A surface of strands and loops poses a mixed chemical problem: its nonpolar side chains favor burial, while its charges and exposed backbone groups need new partners if they are to give up water. Here such a surface belonged to a bacterial MORN repeat variant, and the binder was a nanobody. Every structure and outcome came from computation, with nothing measured in a laboratory.

Target sequence: MLEKKEYANGQKVYELEDNVLTYFYEDATVKAKGPFVEDKMEGEWVFYRKTGDLWQVGHFKDNQKHGRWLRYSRDGEVEYDEHFENGKLLKKK

Starting nanobody: QLQLVESGGGLVQAGGSMRLSCAASRNIRIYEVGWHRQAPGKQRELVAKILASFTDYADSVKGRFTISRDNTKNTVYLQMNSLKVEDTAVYYCAAIKQRGGIDYWGQGTQVTVSS

Computed backbone of the complex, before any changes:
Amino acid sequence: MLEKKEYANGQKVYELEDNVLTYFYEDATVKAKGPFVEDKMEGEWVFYRKTGDLWQVGHFKDNQKHGRWLRYSRDGEVEYDEHFENGKLLKKK
Amino acid sequence: QLQLVESGGGLVQAGGSMRLSCAASRNIRIYEVGWHRQAPGKQRELVAKILASFTDYADSVKGRFTISRDNTKNTVYLQMNSLKVEDTAVYYCAAIKQRGGIDYWGQGTQVTVSS
Repeated sequence: MLEKKEYANGQKVYELEDNVLTYFYEDATVKAKGPFVEDKMEGEWVFYRKTGDLWQVGHFKDNQKHGRWLRYSRDGEVEYDEHFENGKLLKKK
Repeated sequence: QLQLVESGGGLVQAGGSMRLSCAASRNIRIYEVGWHRQAPGKQRELVAKILASFTDYADSVKGRFTISRDNTKNTVYLQMNSLKVEDTAVYYCAAIKQRGGIDYWGQGTQVTVSS
């Protein structure tokens, strides 16, 4: 079970609802969210810049990076495209 | 500037199906994209929204409508099944940033469901 955690200003660092774990910035905007099942990060997670733009999409399996991890420029161009398996980066090219 | 163009609206009989498309002029994957609708005499309401694989639906359309996206075509779809007369509205596509970002709206497409 996740313990509650707050920033110094009282804003929740994260919130769990309906098996979706949401992390927040200090100003309450969403920082990251994704499936959290049986106390583990699973499936597709999305990560946001402080400006609200989608920055990164990645996947977890049993709390470890697994599958494709993509980062986007502010114009939506792919700046990072790597694959992981059980937390290990799979380098190709 | 992002431009959004809706298509696929029209007249359909109750119980029928229709797919709306929202084509974006540039990369839309960094925005949350939603379909909204406005029936005569009612406020505009969110119908469905999508960001990456996360989707959310209004209770009135759950199980009947499906939002999806094709990032290679910069297009978001709304598949509408089991249509009801109550679904009659102008449907708008929107691309929205969090925290004070610029909202982009399409011009809307009419969906009319006849009994």

Numbering runs sequentially along each chain, without an antibody scheme. At the start, the nanobody's CDR1 loop met target L54, Y72 and G76. CDR2 lay against target K33, G34, E44, V46 and Y48, and CDR3 reached target residues including T29, G52 and D53.

## Trial 1: F54Q

The CDR2 change F54Q was predicted to boost binding. Phenylalanine had rested against target K33, G34 and V46, whereas glutamine hydrogen-bonded to the backbone and side chain of target E44, suggesting that polar pairing suited this spot. Elsewhere, binder R29 gained a hydrogen bond to the target G76 backbone, and binder R99 lost its bond to target T29. F54Q was carried forward.

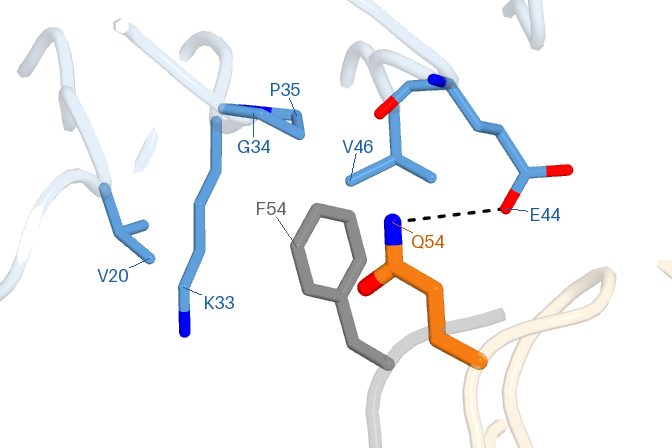
F54Q with target K33, G34, E44 and V46, showing the old side chain in gray, the new in orange and target residues in blue. Throughout, dashed lines are the polar contacts of just the one model drawn; some don't hold up in repeat predictions, and the text doesn't count them.

## Trial 2: I30V, Q54F and Q98K

Combining I30V, Q54F and Q98K gave a large predicted loss. Binder I30 had touched target Y72, Q54 had bonded to target E44, and Q98 had met target G52. The variant could not be placed reliably, and no single change could be blamed. All were discarded.

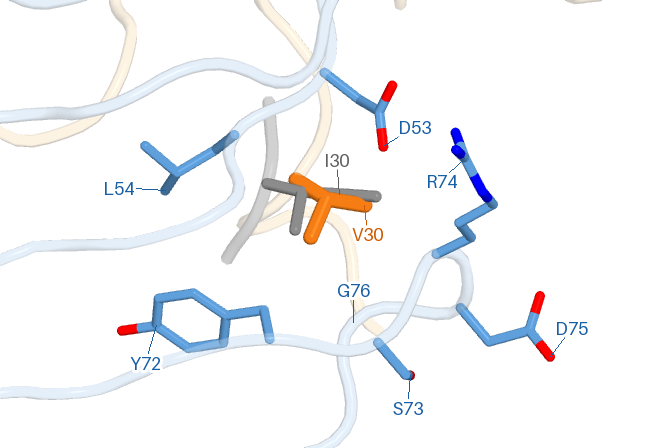
I30V with target L54, Y72 and G76.

## Trial 3: I30T

I30T in CDR1 left predicted binding about the same. Isoleucine had contacted target Y72, and threonine contacted both L54 and Y72. Although smaller and more polar, threonine shares isoleucine's branching, which may have preserved the fit. The change was not kept.

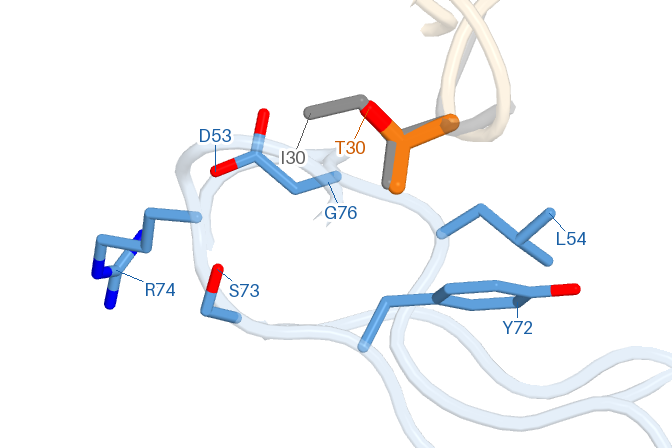
I30T beside target L54 and Y72.

## Trial 4: R26E

With R26E in CDR1, the design ranked level with the best design so far. Neither side chain made lasting contact with the target, which probably explained why a charge reversal mattered so little. R26 stayed.

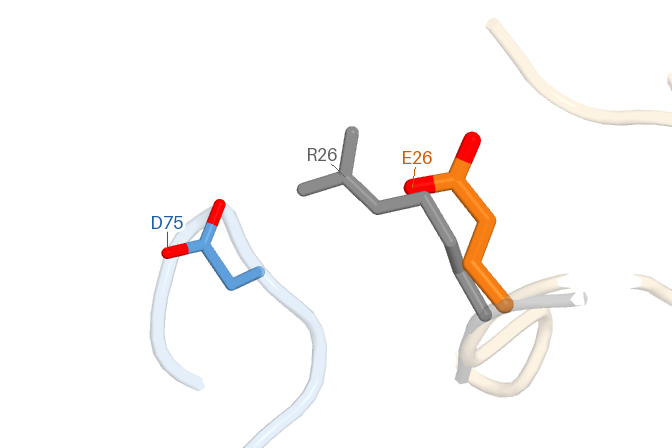
R26E with target D75.

## Trial 5: L51G

After L51G in CDR2, predicted binding was much weaker. Leucine had lain against target Y48, while the variant had no dependable placement. Glycine removes nonpolar bulk and loosens the backbone, and either effect could have contributed. The change was dropped.

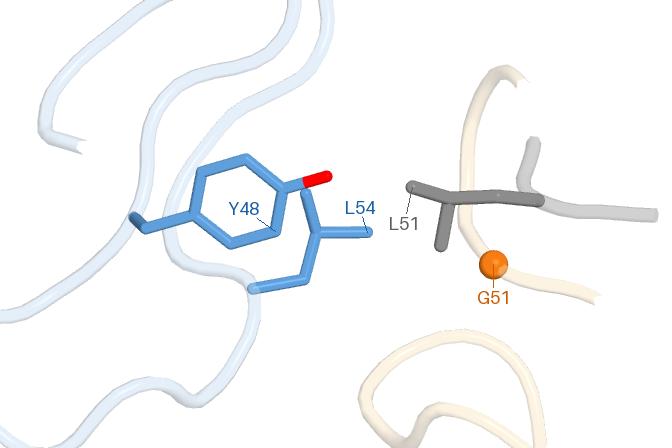
L51G with target Y48 and L54.

## Trial 6: Q98A

Q98A in CDR3 made no clear difference to predicted binding. Glutamine had rested on target G52, which alanine only grazed, so that contact apparently contributed little. Q98 was retained.

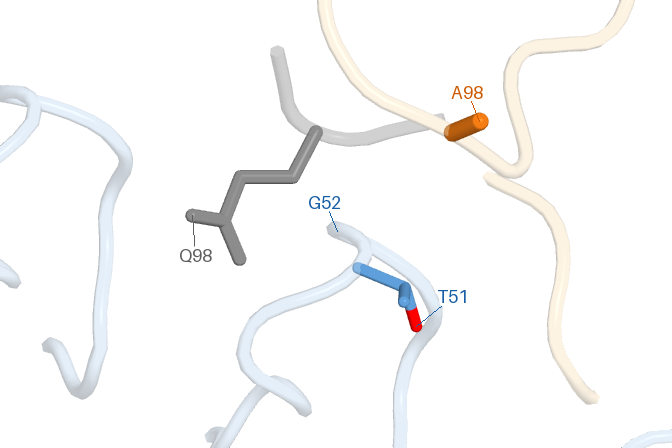
Q98A near target T51 and G52, with the old binder overlaid on the new pose.

## Trial 7: L51I

The L51I variant ranked higher. Its contact shifted from target Y48 to target L54. Isoleucine matches leucine in size but branches closer to the backbone, a shape that may have fitted this nonpolar patch better. L51I joined F54Q in the best design so far.

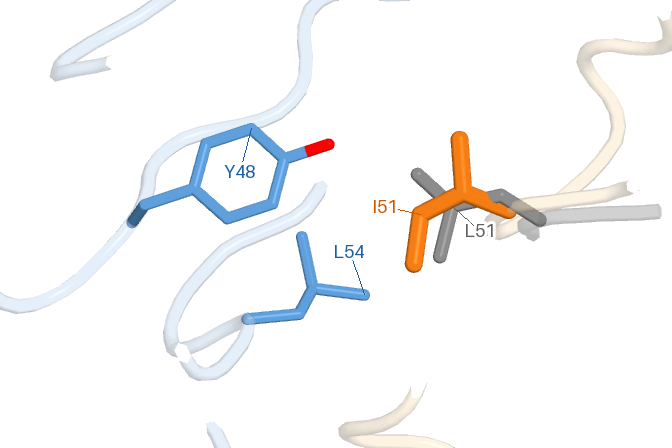
L51I with target Y48 and L54.

## Trial 8: K97R

K97R in CDR3 was predicted to be roughly neutral. Arginine preserved the positive charge and the packing against target D53, but the backbone hydrogen bond to that residue disappeared. Binder Q54 meanwhile gained contact with target V46, perhaps compensating. K97 remained.

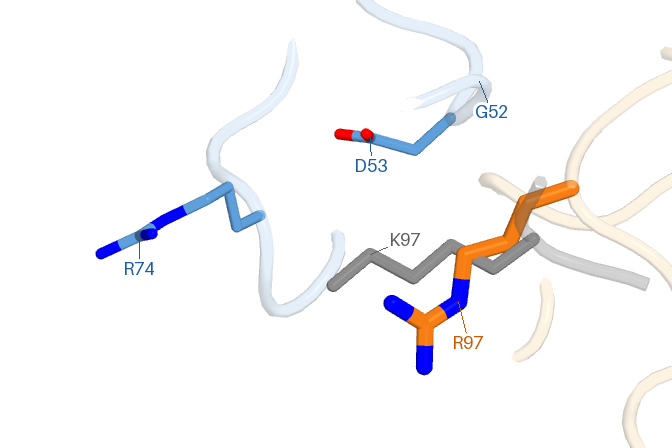
K97R with target G52, D53 and R74.

## Trial 9: Q98N

Shortening the side chain with Q98N left the ranking essentially unchanged. Glutamine had by now only brushed target T51 and G52. Asparagine settled against target Y48, and binder R99 gained contact with target T51, yet the added contacts brought no evident benefit. The change was set aside.

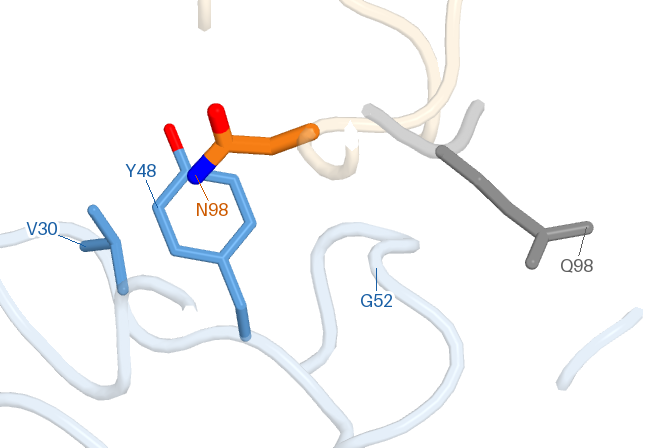
Q98N with target V30, Y48 and G52, the old binder superimposed on the new pose.

## Trial 10: Q54L

Q54L was predicted to diminish binding. Leucine traded glutamine's hydrogen bond to the target E44 backbone for packing against target V46. As with the original phenylalanine, nonpolar contact seemed a poor substitute for an amide paired with backbone. Q54 was kept.

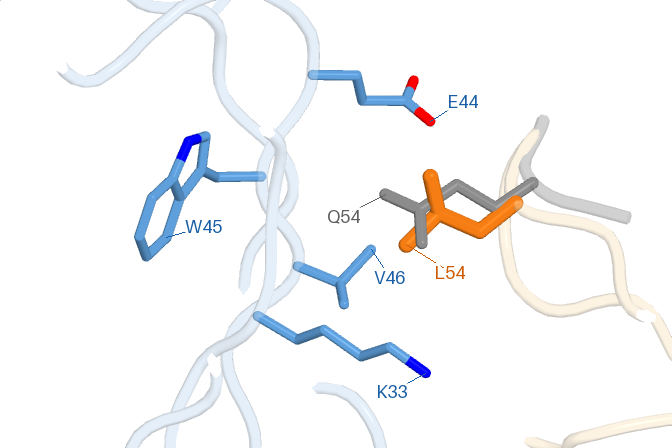
Q54L with target K33, E44 and V46.

## Trial 11: R99Q

R99Q in CDR3 produced a predicted gain. Arginine had contacted only target T29. Glutamine fitted against target T29, V30 and G52 and hydrogen-bonded to the V30 backbone, while its own backbone bonded to that of G52. This closer fit plausibly outweighed the loss of a backbone hydrogen bond between binder I30 and target L54. R99Q was carried forward.

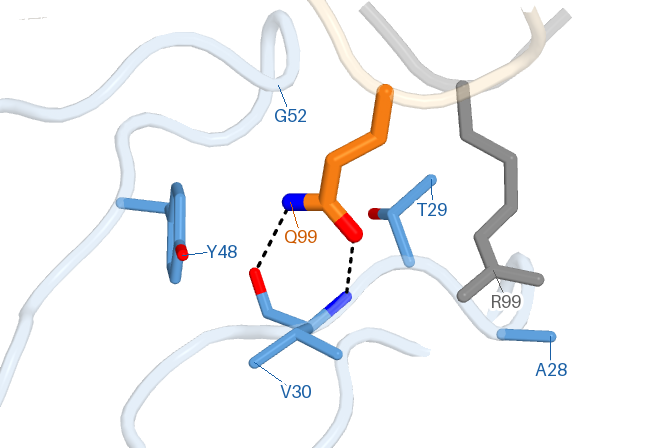
R99Q with target T29, V30 and G52.

## Trial 12: S53K

The CDR2 variant S53K ranked far lower. Serine had hydrogen-bonded to target E44 through both its backbone and its hydroxyl, but no trustworthy arrangement emerged with lysine. Although its charge complements glutamate, lysine was probably too long for this close pairing. S53 stayed.

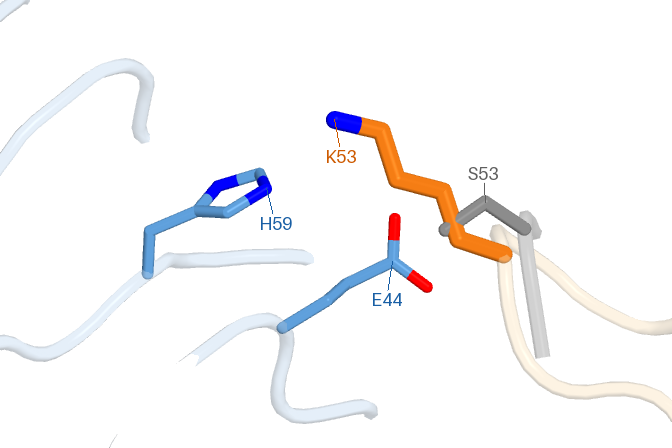
S53K with target E44 and H59, the variant overlaid on the earlier design's pose.

## Trial 13: S53Y

S53Y made predicted binding much weaker. Tyrosine kept its backbone bond to target E44 and leaned against that residue, but lost the side-chain hydrogen bond. Together with the lysine result, this suggested a need for a small residue with a hydroxyl near the backbone. The change was discarded.

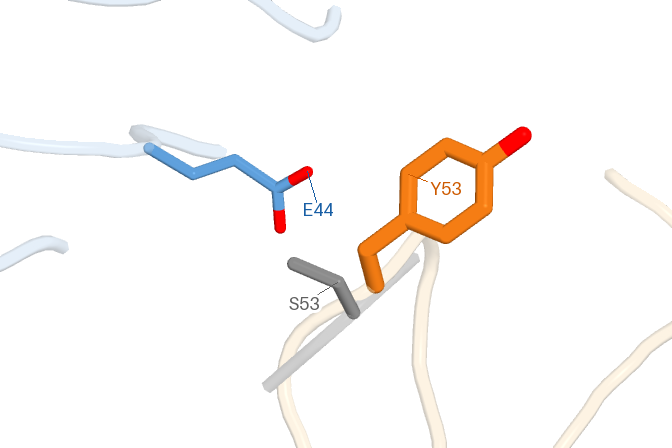
S53Y beside target E44.

## Trial 14: R29T, Q98Y and Q99H

Together, R29T, Q98Y and Q99H brought a predicted loss. Binder T29 still touched target Y72 but lacked arginine's bond to the target G76 backbone. Binder Y98 rested on target D53, which glutamine had only skimmed. Binder H99 contacted target Y48 and G52 but gave up the hydrogen bonds to target V30 and G52. The missing bonds may have mattered, though the changes could not be weighed separately. None was kept.

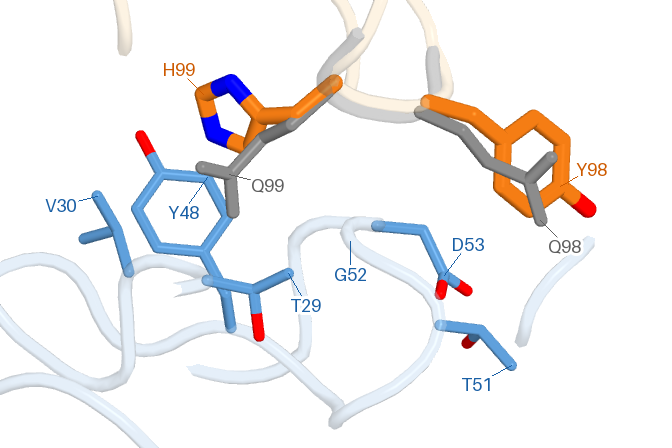
Q99H and Q98Y with target V30, Y48, G52 and D53.

## Trial 15: I30T, I96R and Q98K

With I30T, I96R and Q98K, predicted binding was stronger. Binder T30 met target L54 and Y72, where isoleucine had met Y72 and G76. Binder K98 turned glancing contacts into packing against target G52 and D53, whose negative charge may have favored lysine. Binder position 96 had no persistent target contact before or after, and binder Q54 gained a hydrogen bond to the target K33 backbone. No one change could take the credit, and I30T alone had been neutral in an earlier design. All three were carried forward.

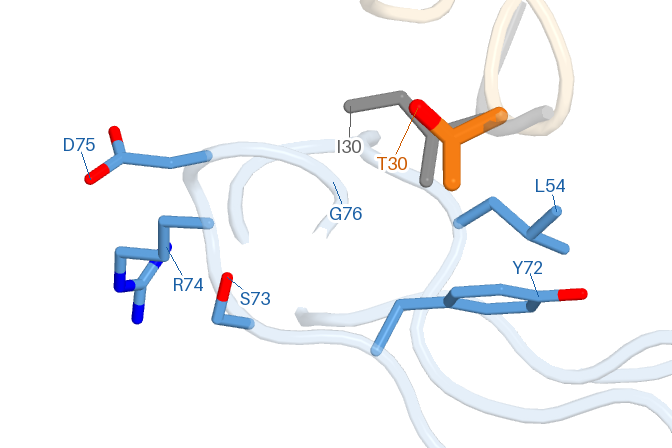
I30T with target L54, Y72 and G76.

## Trial 16: Q54F

The reversion Q54F ranked lower. Phenylalanine spread across target K33, G34, E44 and V46, but lost glutamine's hydrogen bonds to the K33 and E44 backbones. Binder N27 gained a bond to the target G76 backbone, apparently too little to compensate. Broad packing again seemed less useful here than polar pairing, and Q54 remained.

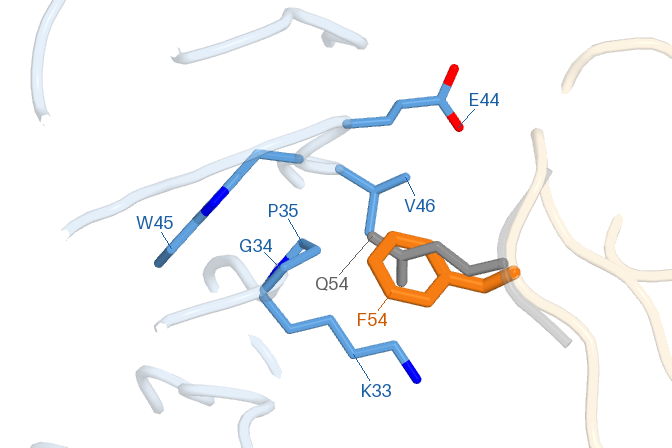
Q54F with target K33, G34, E44 and V46.

## What the predictions favored

The best design overall came from trial 15 and carried I30T, L51I, F54Q, I96R, Q98K and R99Q. It ranked far higher than the start, and its interface was predicted with confidence.

Final nanobody: QLQLVESGGGLVQAGGSMRLSCAASRNIRTYEVGWHRQAPGKQRELVAKIIASQTDYADSVKGRFTISRDNTKNTVYLQMNSLKVEDTAVYYCAARKKQGGIDYWGQGTQVTVSS

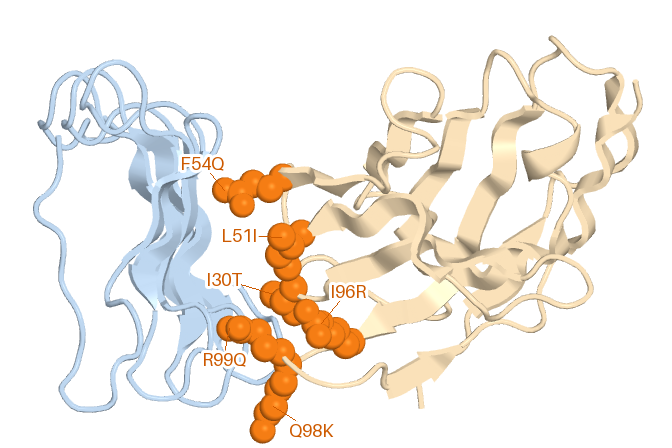
The final complex, with the target pale blue, the binder pale orange and side chains that differ from the start as orange spheres.

The predictions favored neutral polar side chains at binder positions 53, 54 and 99. A small serine at 53 paired with target E44, glutamine at 54 reached the backbone of target K33 and E44, and glutamine at 99 engaged the backbone of target V30 and G52.

Packing supported these bonds. Binder position 51 favored a branched nonpolar residue, with isoleucine the best tried, and binder A52 lay against target V57. Binder R29 and either threonine or isoleucine at 30 covered target Y72. Binder position 98 tolerated several side chains, with lysine beside target D53 favored only as part of a combination.

The choices predicted to weaken binding, and so to be avoided in the binder, were glycine at 51, long or bulky residues at 53, nonpolar residues at 54 and a return to arginine at 99.